# Tuning a nanobody against a DUF7674 protein

The target is a DUF7674 domain-containing protein from Bacteroidota.

Target sequence: MNDFEKLDIFISKIVKDKLYEMVPEYSYYENEETGIYFFMNEFTSALIDEIEQSQSNKFIDNSFEFINSLGESHNLEIVNIVKVGVLEILYTSEKLKREKIEELLSEKLKPIFRSFSKYYY

Starting nanobody (122 residues): QVQLQESGGGLVQAGGSLRLSCAASGSISRGYAMGWYRQAPGKEREFVATILGMVLTFYADSVKGRFTISRDNAKNTVYLQMNSLKPEDTAVYYCAVGSSLLSGGLFRPDYWGQGTQVTVSS

The target's site is mostly helical, mixing hydrophobic residues (F4, Y37, F38, V84, F116, Y119) with acidic ones (E5, D8, E77, E88). All structures and binding outcomes here come from computation, not laboratory measurement.

Each variant mutates the binder and is compared with the best design so far. Numbering is sequential along each chain, not an antibody scheme.

## Variant 1

Q: Is predicted binding preserved with V to P at position 55?

A: Preserved and improved. In CDR2, proline keeps valine's packing against target K83, F116 and Y119 and adds V84. Its compact ring may suit this patch and stiffen the loop. This becomes the best design so far.

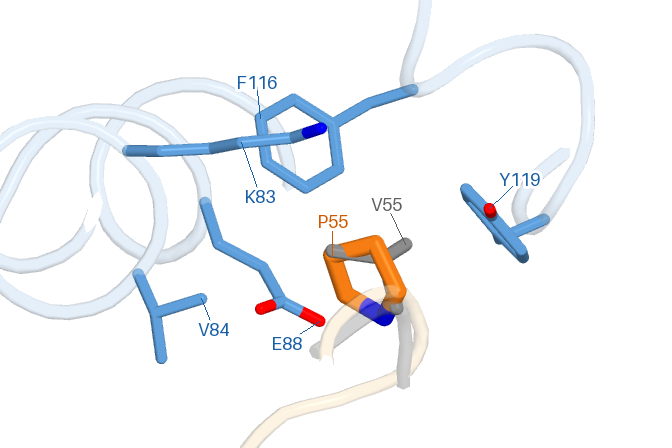
V to P at position 55 near target K83, V84, F116 and Y119, with the old side chain gray, the new orange and target residues blue. In every panel, a dashed line is a polar contact in that particular model; the text follows the consensus of the predictions, so the two can differ.

## Variant 2

Q: With L to Q at 52, P to L at 55 and S to A at 100, is binding expected to worsen?

A: Yes, it worsens, and the binder cannot be placed reliably. Polar glutamine may poorly replace L52 against target Y37 and V84, but the three mutations cannot be separated.

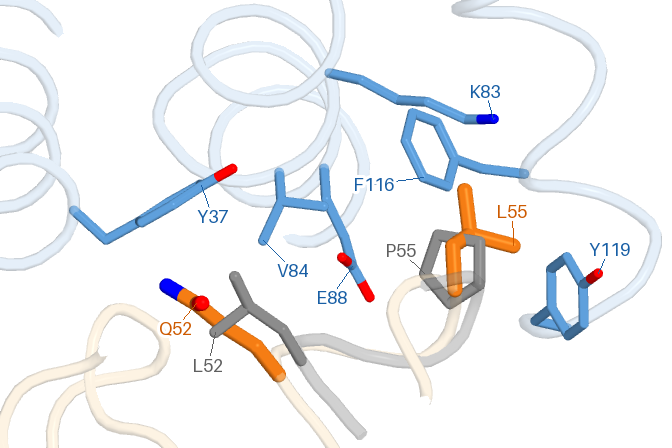
L to Q at 52 and P to L at 55, near target Y37, V84 and F116.

## Variant 3

Q: Does L to R at position 102 leave modelled binding intact?

A: No, it impairs binding, leaving the pose uncertain. In CDR3, L102 lies against target E5 and D8. Arginine looks like a natural partner for these acids, so shape may matter more than charge here.

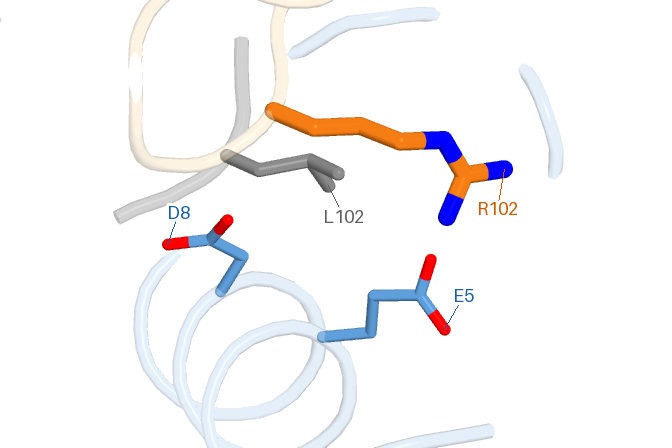
L to R at 102, near target E5 and D8.

## Variant 4

Q: Is predicted binding preserved with G to N at 31, Y to M at 32 and L to V at 56?

A: No, it falls sharply, with no dependable pose. CDR1's G31 and Y32 lie by target F38, while L56 meets target N80 and V84. Crowding at 31 or thinner packing at the others could be responsible.

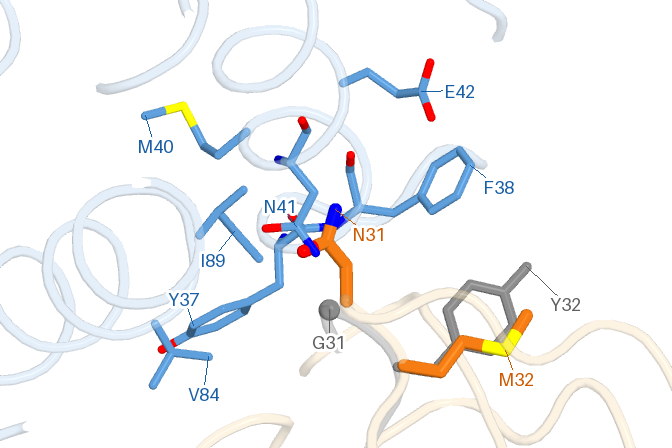
G to N at 31 and Y to M at 32, overlaid on the earlier pose near target Y37, F38 and N41.

## Variant 5

Q: With P to L at 55 and S to T at 100, is binding expected to worsen?

A: Yes, greatly, and no clear pose emerges. S100 only grazes target E33 and G35, whereas P55 is well packed. Leucine features in both setbacks at 55 and may be too large, though it never appears alone.

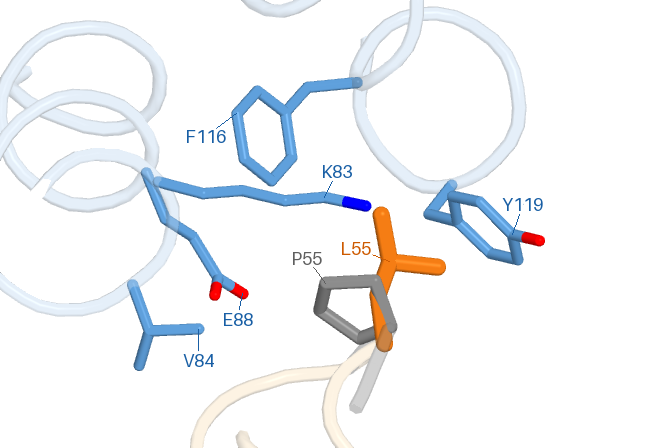
P to L at 55, near target K83, V84, F116 and Y119.

## Variant 6

Q: Do Y to L at 32 and S to H at 100 leave modelled binding intact?

A: No, they impair it severely and leave placement in doubt. Leucine removes a ring that rests on target F38, and histidine adds bulk near target E33 and G35. Either could hurt.

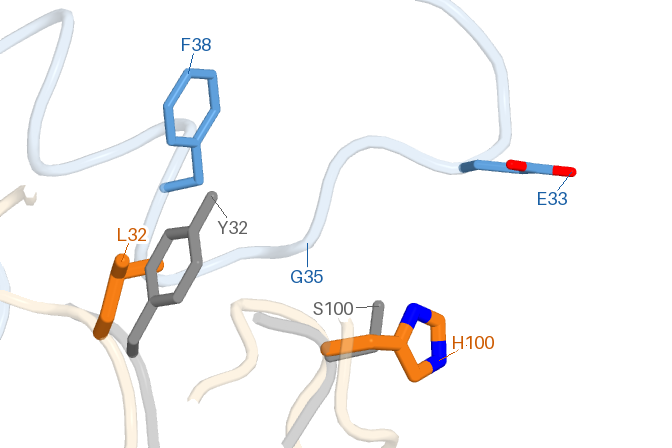
Y to L at 32 and S to H at 100, near target E33, G35 and F38.

## Variant 7

Q: Is predicted binding preserved with S to R at position 99?

A: No, it is greatly reduced, and the pose is unresolved. S99 in CDR3 just brushes target G35, I36 and F38. A long, charged side chain probably fits this uncharged spot poorly.

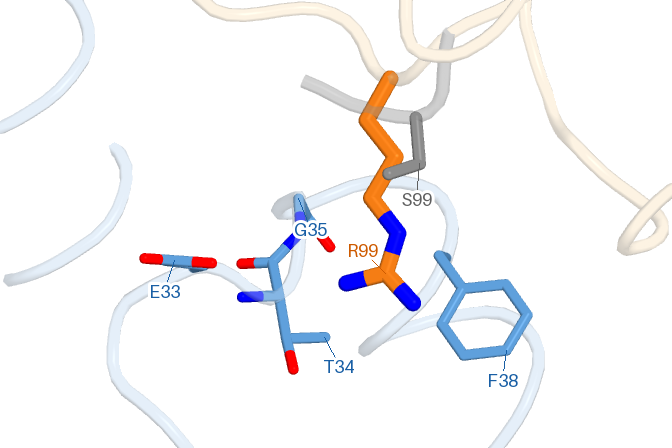
S to R at 99, overlaid on the earlier pose near target G35 and F38.

## Variant 8

Q: With G to V at 53 and L to N at 102, is binding expected to worsen?

A: Yes, by a lot, without a trustworthy pose. G53 skims target V84 and E88, where valine may crowd CDR2. Asparagine also gives up leucine's nonpolar surface beside target E5 and D8.

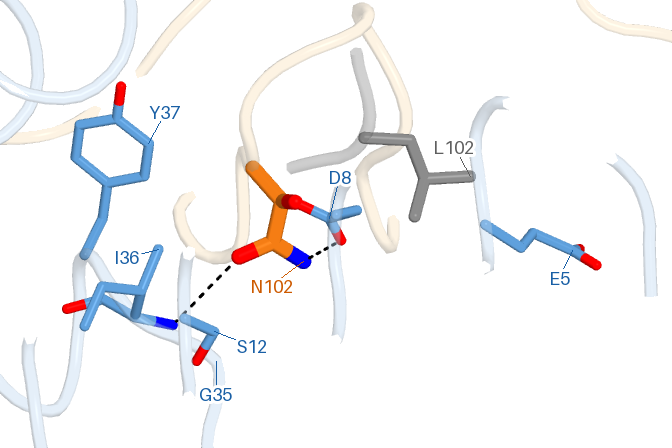
L to N at 102, near target E5, D8 and I36.

## Variant 9

Q: Does G to R at position 104 leave modelled binding intact?

A: No, it impairs binding badly, and the arrangement becomes uncertain. G104 lightly touches target E77, yet a positive charge brings no benefit. Arginine may be too long for this part of CDR3.

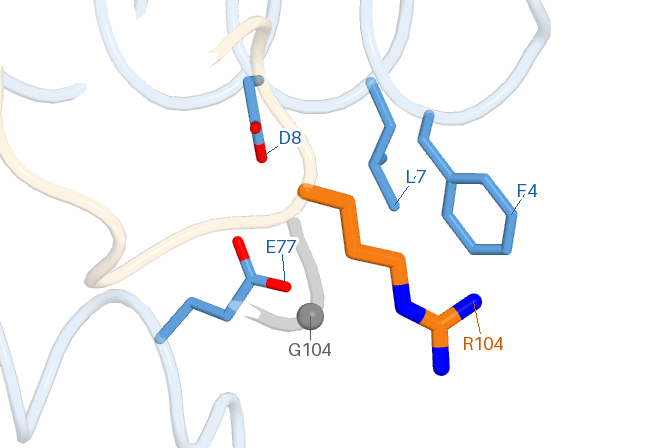
G to R at 104, overlaid on the earlier pose near target F4, D8 and E77.

## Variant 10

Q: Is predicted binding preserved with L to F at 56 and L to S at 102?

A: No, it drops steeply, and no pose is convincing. Phenylalanine may overfill the space by target N80 and V84, while serine offers little packing against target E5 and D8.

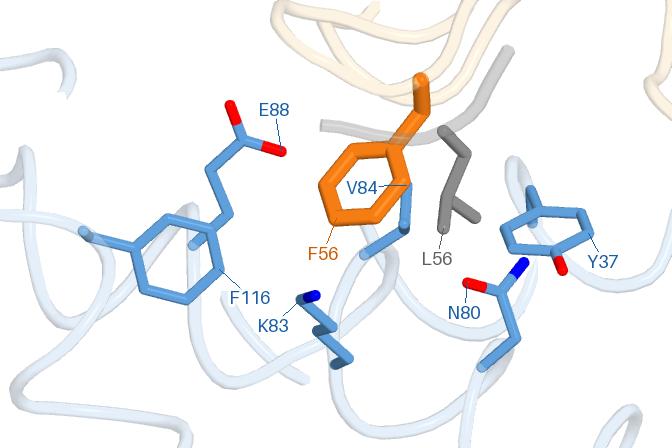
L to F at 56, near target Y37, N80 and V84.

## Variant 11

Q: With L to A at 101, L to V at 102 and G to P at 104, is binding expected to worsen?

A: No, it improves. V102 trades leucine's contact with target E5 for I11, I36 and E77, keeps D8 and hydrogen-bonds to it through the backbone. A101 loosens contact with target Y37, and P104 still only grazes E77. Binder L56 gains target Y37, and binder L106 gains E5 and D8.

CDR3 seems to settle more closely, though no single mutation can take the credit. All three carry forward.

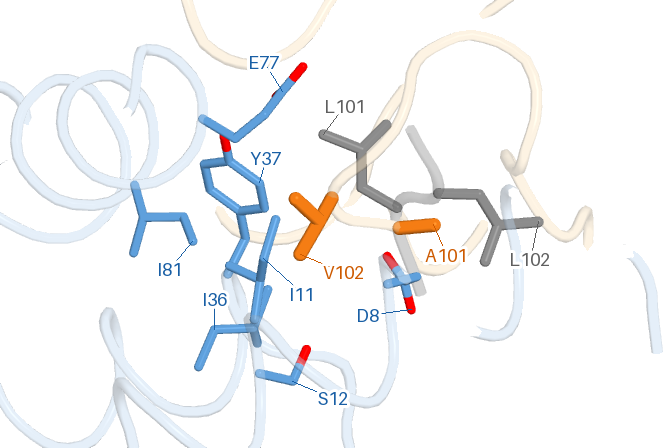
L to A at 101 and L to V at 102, near target D8, I11, I36 and Y37.

## Variant 12

Q: Do G to P at 31 and L to F at 52 leave modelled binding intact?

A: No, they impair it heavily, with no reliable placement. G31 skirts target Y37, F38 and N41, and L52 also meets Y37. Proline may distort CDR1, or phenylalanine may crowd that tyrosine.

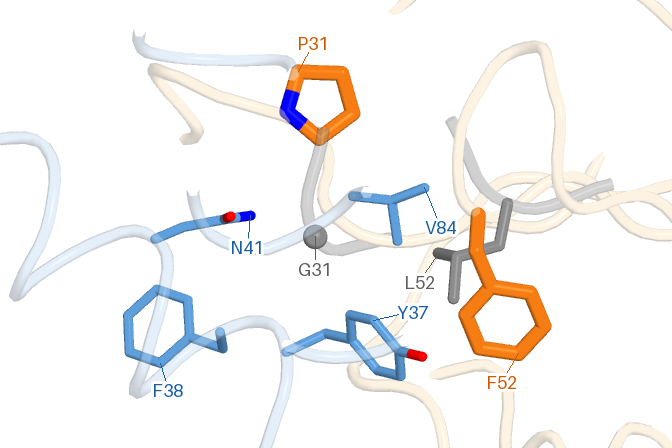
G to P at 31 and L to F at 52, near target Y37, F38 and V84.

## Variant 13

Q: Is predicted binding preserved with G to W at 31, L to W at 52 and V to L at 102?

A: No, it is much reduced, and the pose is doubtful. Two tryptophans may overload the area around target Y37, while leucine could disturb valine's fit at target D8 and I11.

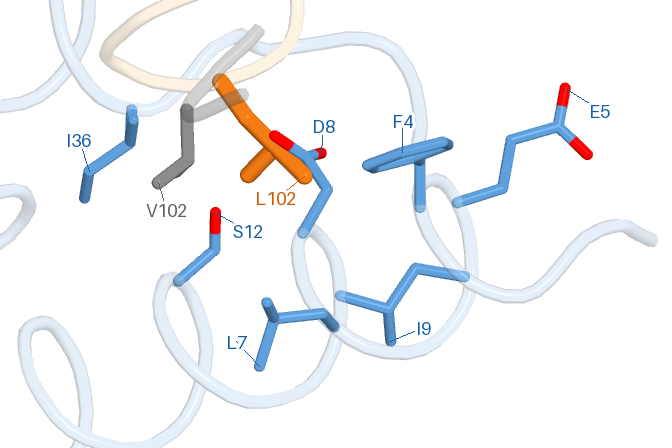
V to L at 102, overlaid on the earlier pose near target L7, D8 and I36.

## Variant 14

Q: With Y to W at 32 and L to G at 52, is binding expected to worsen?

A: Yes, substantially, with no settled pose. Y32 now only brushes target F38, but glycine removes the side chain resting on target Y37 and V84. Smaller, larger and polar replacements at 52 all accompany losses, suggesting leucine fits well, though none is isolated.

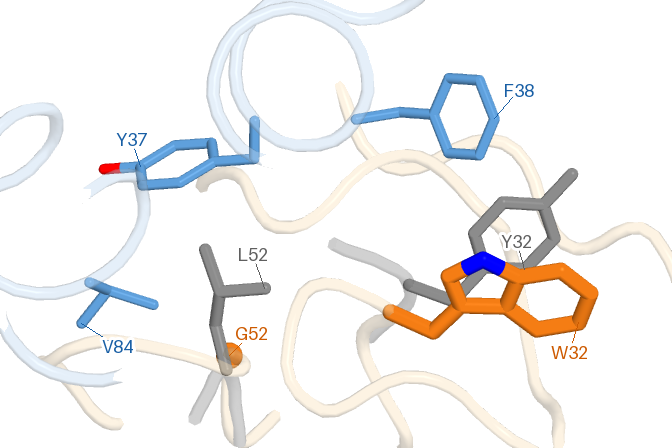
Y to W at 32 and L to G at 52, near target Y37, F38 and V84.

## Variant 15

Q: Do T to I at 57 and A to L at 101 leave modelled binding intact?

A: Yes, and they improve it greatly. The restored L101 packs against target D8, which alanine only grazed. Binder S29 gains a hydrogen bond to target N41 and binder V102 reaches target L7, while binder L106 leaves E5 and D8.

Neither residue at 57 touches the target consistently, so contacts do not explain its role. Both mutations carry forward, with the credit undivided.

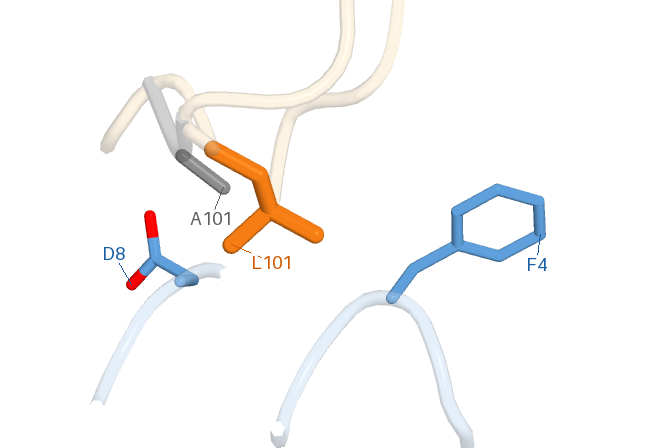
A to L at 101, near target F4 and D8.

## Variant 16

Q: Is predicted binding preserved with S to F at position 103?

A: No, it is far weaker. Phenylalanine keeps serine's contact with target F4 and adds L7, D8 and E77, but binder V102 loses L7. The ring may displace its neighbour: more contacts need not mean a better fit.

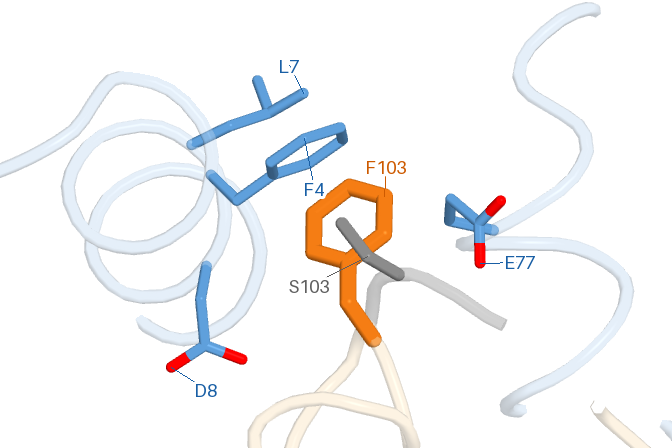
S to F at 103, near target F4, L7, D8 and E77.

## Variant 17

Q: With P to V at 55, P to G at 104 and L to G at 106, is binding expected to worsen?

A: Yes, severely, and placement becomes unreliable. The mutations reverse variant 1 and remove the side chain resting on target F4 at 106. P104 only grazes target N80, but glycines may make CDR3 too flexible.

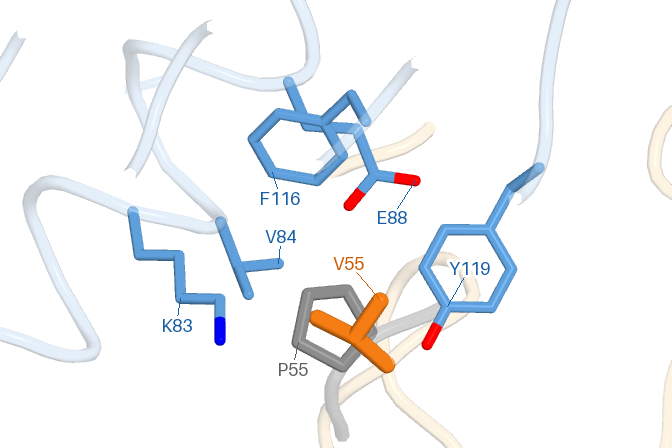
P to V at 55, near target K83, V84, F116 and Y119.

## Variant 18

Q: Do S to T at 29, R to Q at 30 and L to I at 56 leave modelled binding intact?

A: No, they impair it greatly. Hydrogen bonds to target N41 and T92 survive, but T29 packs against N41 instead of F38, Q30 loses target I89 and I56 loses target Y37. Binder V102 also loses target L7. Hydrogen bonds apparently cannot make up for this lost hydrophobic packing.

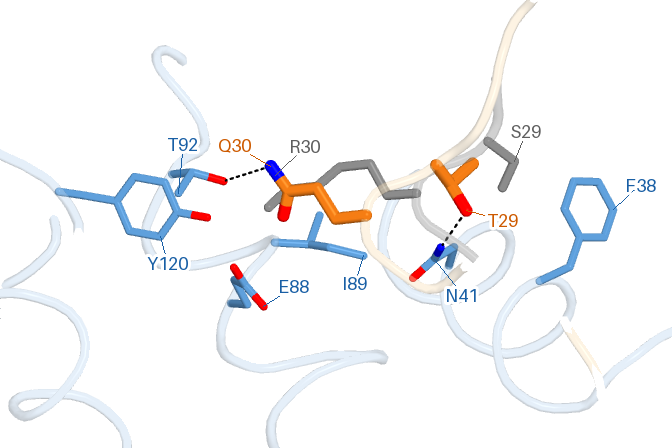
S to T at 29 and R to Q at 30, near target F38, N41, I89 and T92.

## What this target wants

Variant 15 is the best overall, predicted to bind far better than the start, with a confidently modelled interface. It carries V to P at 55, T to I at 57, L to V at 102 and G to P at 104.

Final sequence: QVQLQESGGGLVQAGGSLRLSCAASGSISRGYAMGWYRQAPGKEREFVATILGMPLIFYADSVKGRFTISRDNAKNTVYLQMNSLKPEDTAVYYCAVGSSLVSPGLFRPDYWGQGTQVTVSS

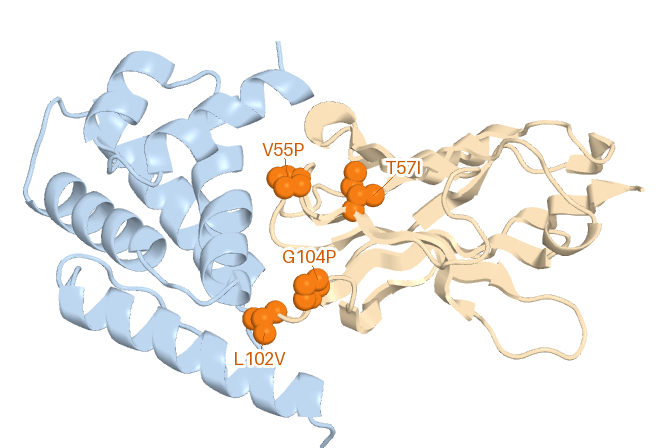
The final complex, with the target pale blue, the binder pale orange and side chains that differ from the start as orange spheres.

In CDR2, the predictions favor compact P55 against target K83, V84, F116 and Y119, with leucines at 52 and 56 against Y37 and V84. Binder M54, never mutated, meets target Y119 and Y120 and hydrogen-bonds to E88 through its backbone.

In CDR3, they favor L101 on target D8, V102 against L7, D8, I11 and E77, and small S103 beside L106 on F4. In CDR1, they favor S29 and R30, which pair hydrogen bonds to target N41 and T92 with packing on F38 and I89, and aromatic Y32 on F38.

They disfavor arginine at 99, 102 or 104, despite the acidic surface, and phenylalanine at 103. Less certainly, since these mutations come in groups, they also disfavor replacing G31, G53 or S100 and resizing L52 or L56.